Side-chain replacements in a minibinder against nitrogen regulatory protein P-II

The target was nitrogen regulatory protein P-II from Leptonema illini.

Target sequence: MKKIEAYIRPFKLEELKKELLALGVSELRFFPVQEWSEVHVQEFYRGTVFEVDFVTRTVLMLLVEDEAVERVIRVIQNLCSTGSRQESGEGDGRVLVIPVEREVRL

Starting binder sequence: GLGNVNYSRDDKEFLFDKAINLAVKALQTGDESDLRKAVDIVKESRELFEMVAKYLKTYYPKSLYELFMRVAQ

Structure prediction before any mutation:
Amino acid sequence: MKKIEAYIRPFKLEELKKELLALGVSELRFFPVQEWSEVHVQEFYRGTVFEVDFVTRTVLMLLVEDEAVERVIRVIQNLCSTGSRQESGEGDGRVLVIPVEREVRL
Amino acid sequence: GLGNVNYSRDDKEFLFDKAINLAVKALQTGDESDLRKAVDIVKESRELFEMVAKYLKTYYPKSLYELFMRVAQ
Repeated sequence: MKKIEAYIRPFKLEELKKELLALGVSELRFFPVQEWSEVHVQEFYRGTVFEVDFVTRTVLMLLVEDEAVERVIRVIQNLCSTGSRQESGEGDGRVLVIPVEREVRL
Repeated sequence: GLGNVNYSRDDKEFLFDKAINLAVKALQTGDESDLRKAVDIVKESRELFEMVAKYLKTYYPKSLYELFMRVAQ
């Protein structure tokens, strides 16, 4: 069994949720995070440019059986990857695959 | 008032994420001016505005959502 921890753009969350639930994923957790970045994001307001020194991501965490890992990763890549056409330190995010050594239910 | 501009999918994605970053900065700093900028980015599209509002309501304190809606009036 593996834990998948995906860091995605906030815009992608609702569609990804639908696709993962359609795959029969039994456990989904979501929360926003701020990733500190040296790459400043310029924001515009009334001719004034502001820089933001973080990128907001949505963290999605799920448990999957070993044989489902590649299928889940492919869905995440298809929905969340834009091909990195812009120079940015933020990018489209990333996916971690973490072995679950032991699960104890309370 | 909210506008009826139709953004491309790429523009919606970009503007959505920008608005979220500004709203989160406003929450972090307590500076309402960044929240006004987030509203200004999205108010030209009712669809985009509602998507951002739903996101803030879902994942952030209710007070941020309420302030976002108030600033938009």

None of these binders was made or assayed; every structure and binding effect is a prediction.

We begin with R36K, in the binder's second helix, where the arginine had no lasting hold on the target. Predicted binding was essentially unchanged. The lysine found no partner either, so the starting design remained the running best.

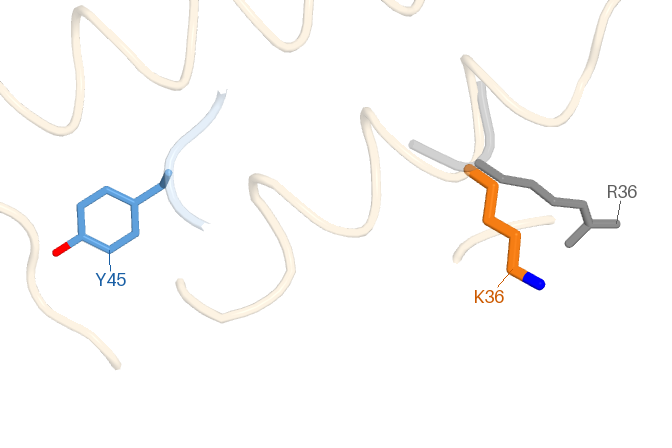
R36K near target Y45, with the old side chain gray, the new one orange and target residues blue. The close-ups each come from a single predicted structure, whose polar contacts are dashed; the text follows the consensus of the predictions, so the two can differ.

The next step combined E13V, F14M and V24Y in the first helix with K54R in the third. Binder E13 had formed salt bridges with target R9 and K12, and V24 had rested against target Q34 and F54. Binder F14 and K54 had only grazed the target. The combination was computed to be neutral. V13 lost the bridges but still touched target F11, Y24 kept the valine's partners, and M14 and R54 held nothing. Those bridges were apparently dispensable in this combination.

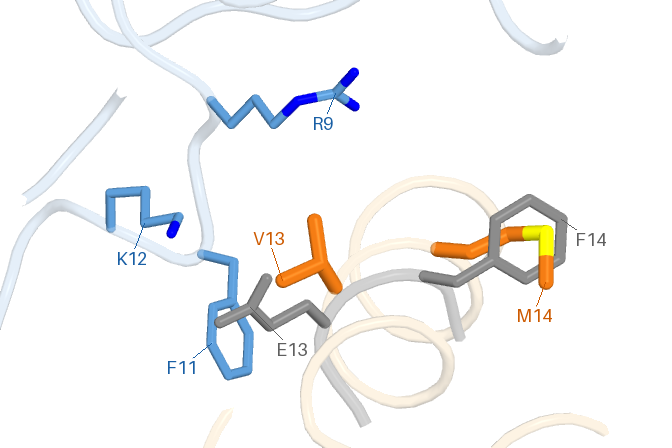
E13V and F14M with target R9, F11 and K12.

Then came Y7F, in the loop before the first helix, where the tyrosine had no steady partner. This binder was predicted to bind far more tightly and became the running best. F7 lay against target Y45, as did binder L15. Removing the hydroxyl probably let the ring settle there without burying a polar group.

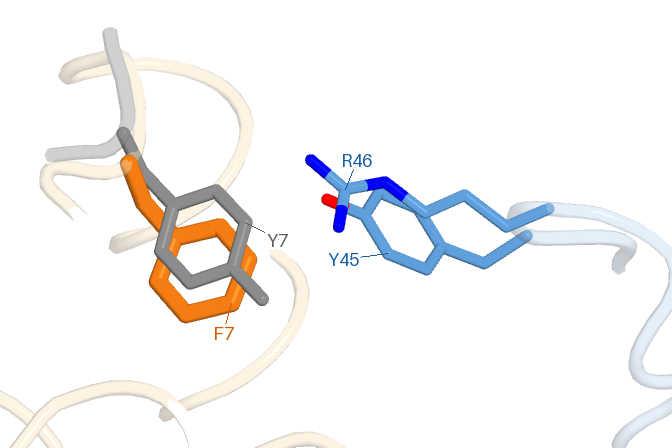
Y7F with target Y45 and R46.

With F7 in place, we come to E13K, L15V, D17W and Y55F. Binder E13 and D17 had both paired with target R9, L15 had touched target Y45, and Y55 had hydrogen-bonded to target T58. The set was predicted to destabilize the complex greatly. No reliable binding arrangement emerged, although removing two acids and adding a lysine beside target R9 and K12 plausibly created repulsion.

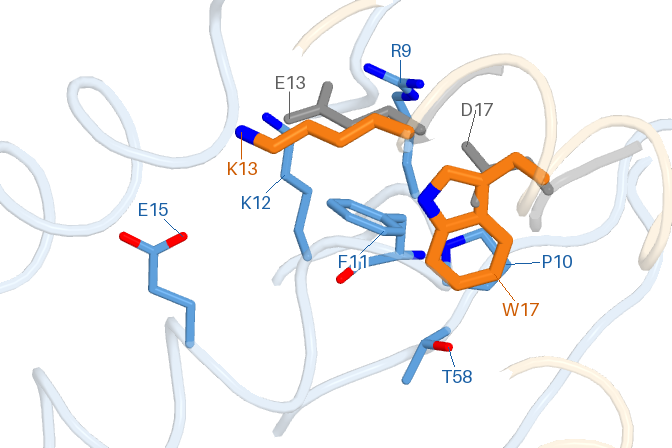
E13K and D17W, laid onto the earlier pose, with target R9, F11 and K12.

F7Y and D10S changed the ring that met target Y45 and a first-helix aspartate hydrogen-bonded to target S84. The pair was computed to be strongly unfavorable. Y7 let go of target Y45, as did binder I41, and S10 merely brushed target R85. The returning hydroxyl was a likely contributor.

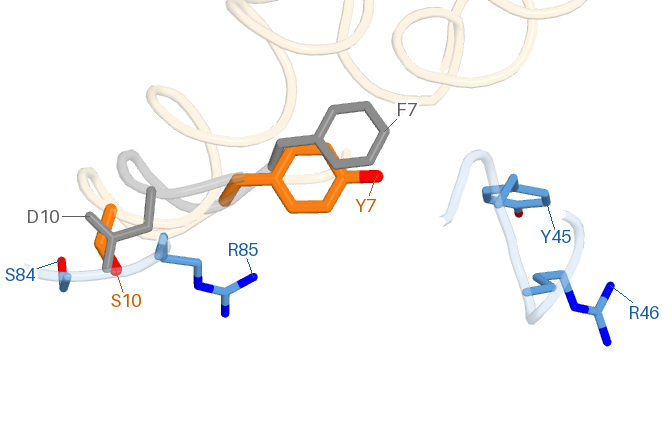
F7Y and D10S with target Y45, S84 and R85.

Next were D17N, N21E, A38Q and Y59F. Binder D17 had bridged to target R9, N21 had hydrogen-bonded to target T56, and Y59 to target E14 and K17; A38 had been free. Predicted binding was much weaker. N17 lost the salt bridge, F59 lost the hydrogen bonds, Q38 found nothing, and E21 sat near the like charge of target E90. Several polar mismatches may have added up.

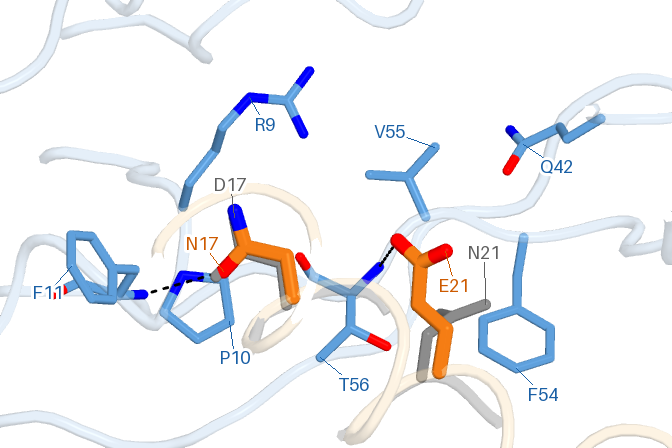
N21E and D17N with target R9, F11 and T56.

D34Q replaced a second-helix aspartate that only skimmed target F50. The variant was predicted to bind more weakly. The glutamine had no stable contact, and binder N21 and V24 slipped off target F54, suggesting an indirect effect on how the binder sat.

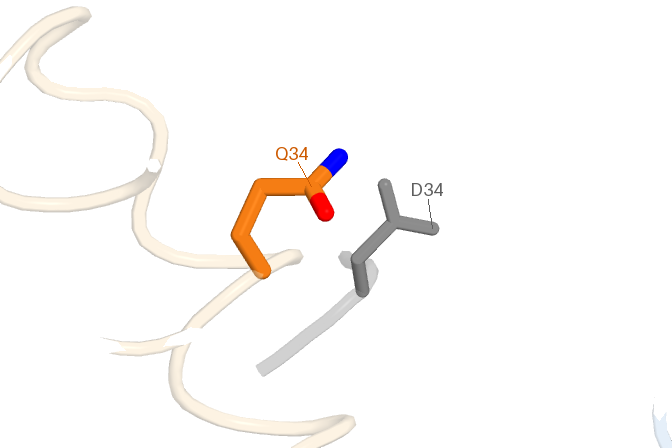
D34Q, with the old binder laid onto the new pose and no target residue close enough to draw.

D10Q and E13R altered the binder's partner for target S84 and the acid facing target R9 and K12. They were predicted to destabilize the complex severely. The binder could not be placed with confidence; an arginine facing two positive side chains may have been repelled.

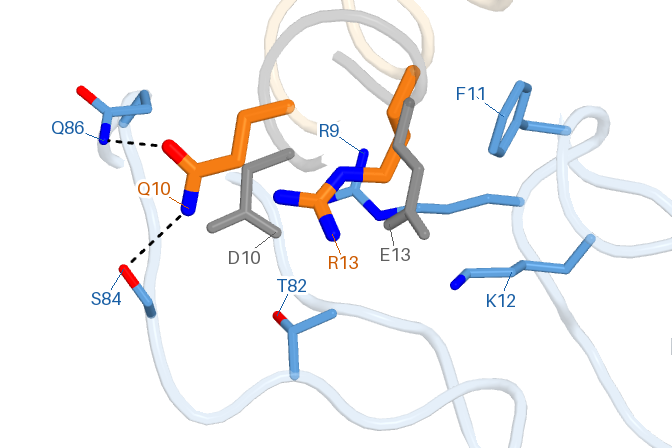
E13R and D10Q with target R9, K12 and S84.

Another step joined E13M, at that same acid, with Y59R, whose third-helix tyrosine had lain against target L13, E14 and F30. This was computed to be unfavorable. M13 touched target R9, F11 and T82 without salt bridges. R59 paired with target E14, but left L13 and approached the positive K17, probably a poor trade.

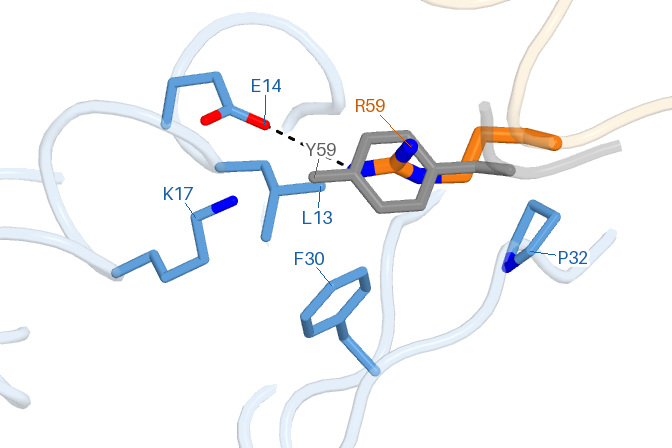
Y59R with target L13, E14, K17 and F30.

D34L returned to the aspartate at the edge of target F50. Binding was predicted to be far weaker. The leucine gained no partner, while binder L15 lost target Y45 and binder K18 lost target F50 and E90. The local contacts did not explain so large an effect.

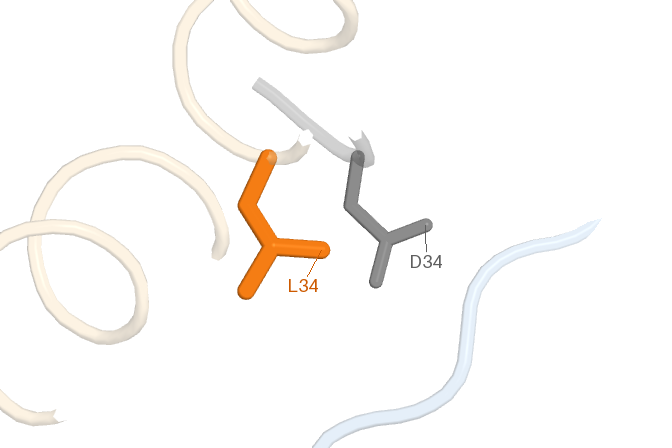
D34L, with the old binder laid onto the new pose and no target residue within drawing range.

F16T and Y55W changed two binder rings that met target P10, with F16 also covering target F11. The computed effect was very unfavorable, and no dependable complex was modelled. Threonine may have left a hollow, or tryptophan may have crowded the site.

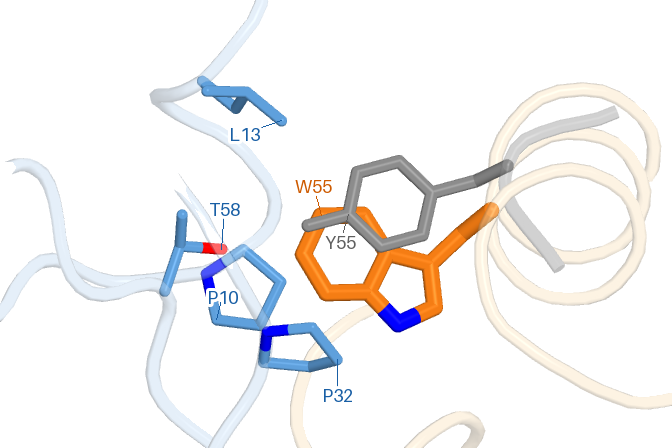
Y55W with target P10, L13 and T58.

R9T replaced a first-helix arginine that paired with target E15 but stood near target K12. Predicted binding stayed about level, and the replacement was not kept. The threonine engaged neither, so perhaps an attraction and a repulsion disappeared together.

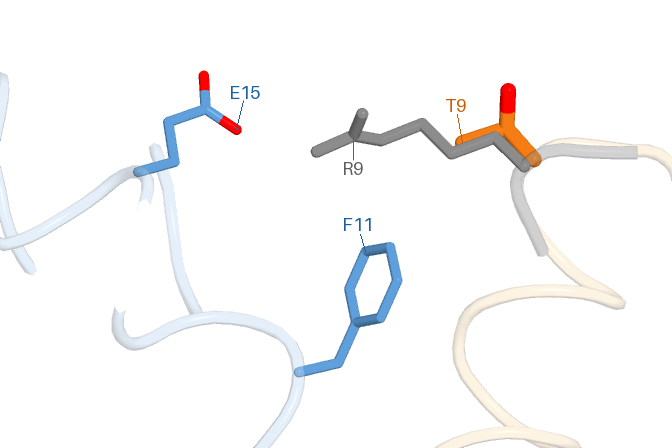
R9T with target F11 and E15.

Y59R then appeared alone, removing the tyrosine's contact with target L13 and F30 and its hydrogen bonds to target E14 and K17. It was predicted to bind far more weakly, with no trustworthy placement. Here we can assign the loss to one replacement: this mixed surface seemed to suit an uncharged ring with a polar tip.

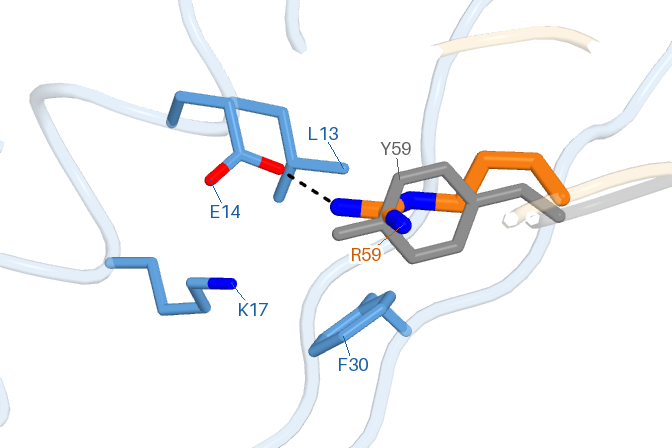
Y59R with target L13, E14, K17 and F30.

Now consider F7Y, D11V, N21T and K25N. Binder F7 had met target Y45, which D11 only brushed; N21 had bonded to target T56, and K25 to the backbone of target E51. Together the replacements were predicted to destabilize the complex. Y7 barely reached target Y45, V11 held nothing, and N25 lost the backbone bond, while T21 still engaged target T56. The loosened contacts at 7 and 25 were plausible causes.

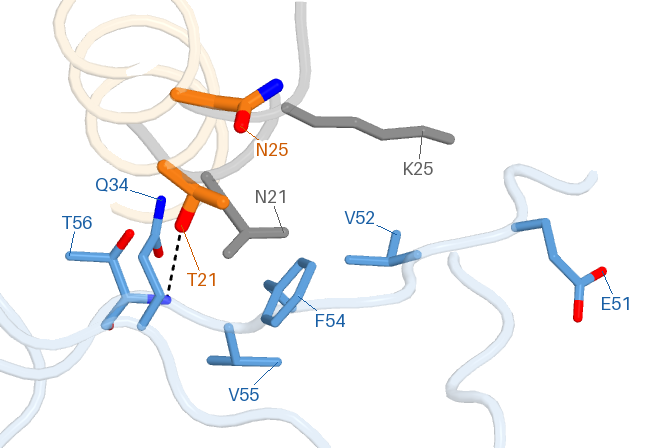
N21T and K25N with target E51, F54 and T56.

F7Y and F14Y added hydroxyls to the binder rings resting on target Y45 and R85, respectively. The result was computed to be highly unfavorable. Both rings lost those partners, and binder I41 left target Y45, again suggesting that this region disliked extra hydroxyls.

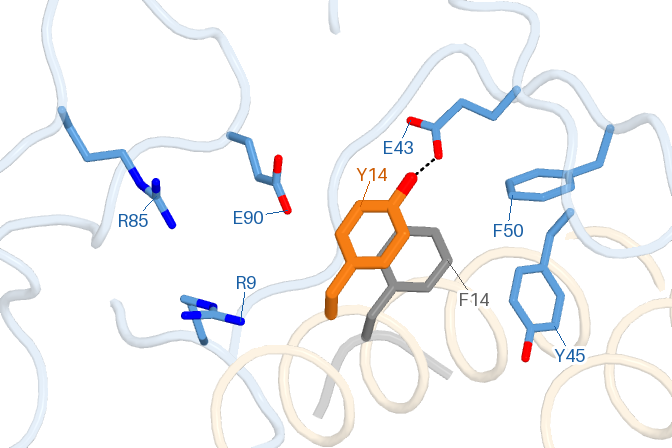
F14Y with target E43, Y45 and R85.

R9Y, D10F, F16T and Y55N followed. The old binder residues had touched target E15, S84, F11 and T58, respectively, with F16 and Y55 also sharing target P10. The variant was predicted to bind much more weakly, and its position was uncertain. Stripping both rings from target P10 may have mattered, though no replacement was isolated.

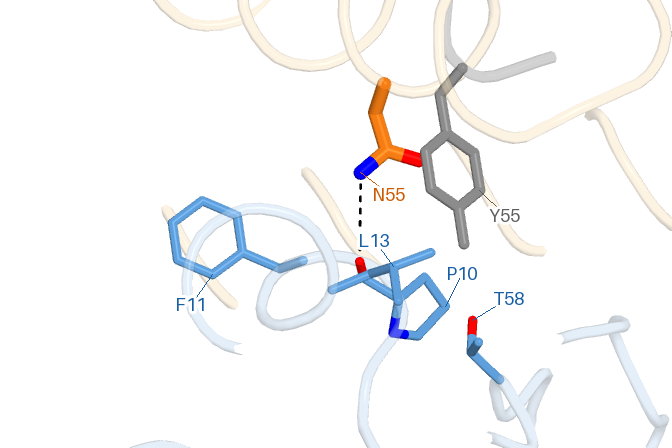
Y55N with target P10, L13 and T58.

N21T and L22A changed first-helix neighbors: the asparagine had contacted target F54 and T56, and the leucine target F50. The pair was predicted to stabilize the complex and became the running best. T21 still touched F54 and hydrogen-bonded to T56. A22 released target F50, while binder K37 reached it and binder D34 bonded to the backbone of target E51. The smaller alanine may have let the second helix approach.

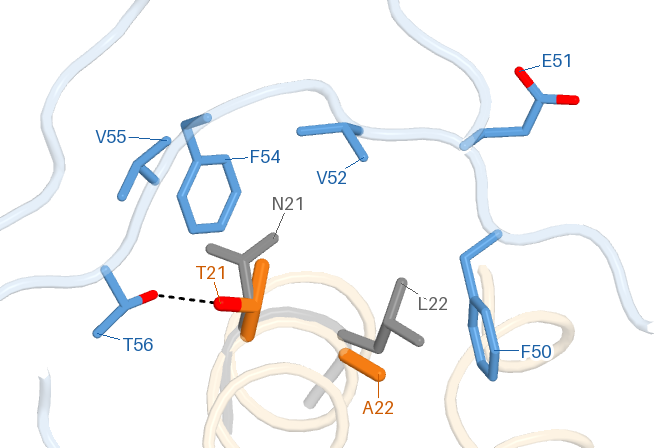
N21T and L22A with target F50, F54 and T56.

On that background came K18L, D34Q, A38I and Y55H. Binder K18, D34 and A38 had all touched target F50, with K18 also bridging to target E43; Y55 had bonded to target T58. The set was computed to be favorable, and all four were carried forward. L18, Q34 and I38 surrounded target F50, and Q34 retained the backbone bond to target E51. H55 lost its bond to target T58 but stayed against P10 and L13. Better nonpolar cover of F50 was a plausible reason. Notice that D34Q had been unfavorable alone, before position 34 was engaged.

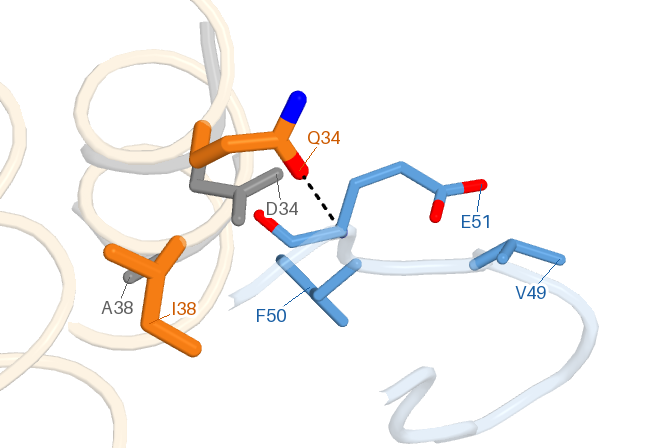
D34Q and A38I with target V49, F50 and E51.

F16W and V24A changed the binder ring on target P10 and F11 and the valine against target Q34 and F54. Predicted binding weakened sharply. W16 and binder H55 both lost target P10, and A24 lost target Q34. One side chain was perhaps too large and the other too small.

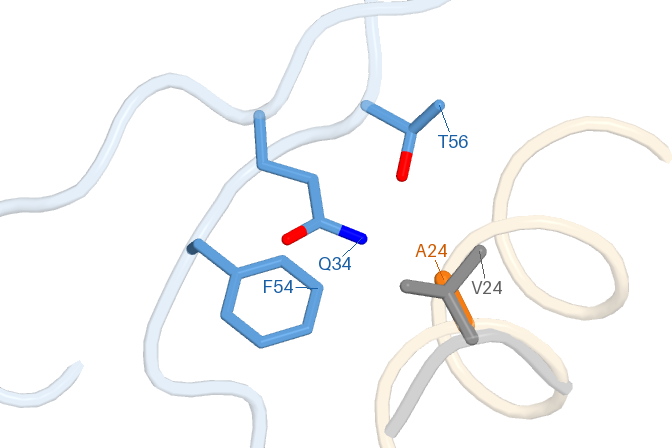
V24A with target Q34, F54 and T56.

The best design overall therefore carried Y7F, K18L, N21T, L22A, D34Q, A38I and Y55H. It was predicted to bind far more tightly than the start, with a confidently modelled interface.

Final binder sequence: GLGNVNFSRDDKEFLFDLAITAAVKALQTGDESQLRKIVDIVKESRELFEMVAKHLKTYYPKSLYELFMRVAQ

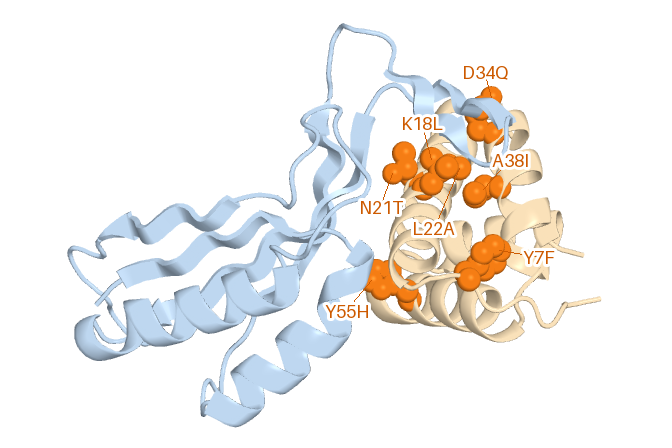
The final complex, with the target pale blue, the binder pale orange and side chains differing from the start as orange spheres.

So what did this target want? The predictions favored nonpolar cover for its exposed rings: binder F14, L15 and I41 against target Y45, L18 and I38 against target F50, and F16 against target P10 and F11. Phenylalanine at binder position 7 gave the clearest single gain, although it was not among the final model's steady contacts.

Around those patches, the favored design placed acids at binder 13 and 17 facing target R9, threonine at 21 beside target T56, and valine at 24 against target F54. Binder K25 and Q34 bonded to the backbone of target E51, H55 met target P10 and L13, and Y59 bonded to target E14 and K17.

The predictions argued against arginine at binder 59, tyrosine at 7 and, before the second helix had closed in, replacing D34. Positive charge at 13 and a smaller or larger side chain at 16 also looked costly, but those were only seen alongside other replacements.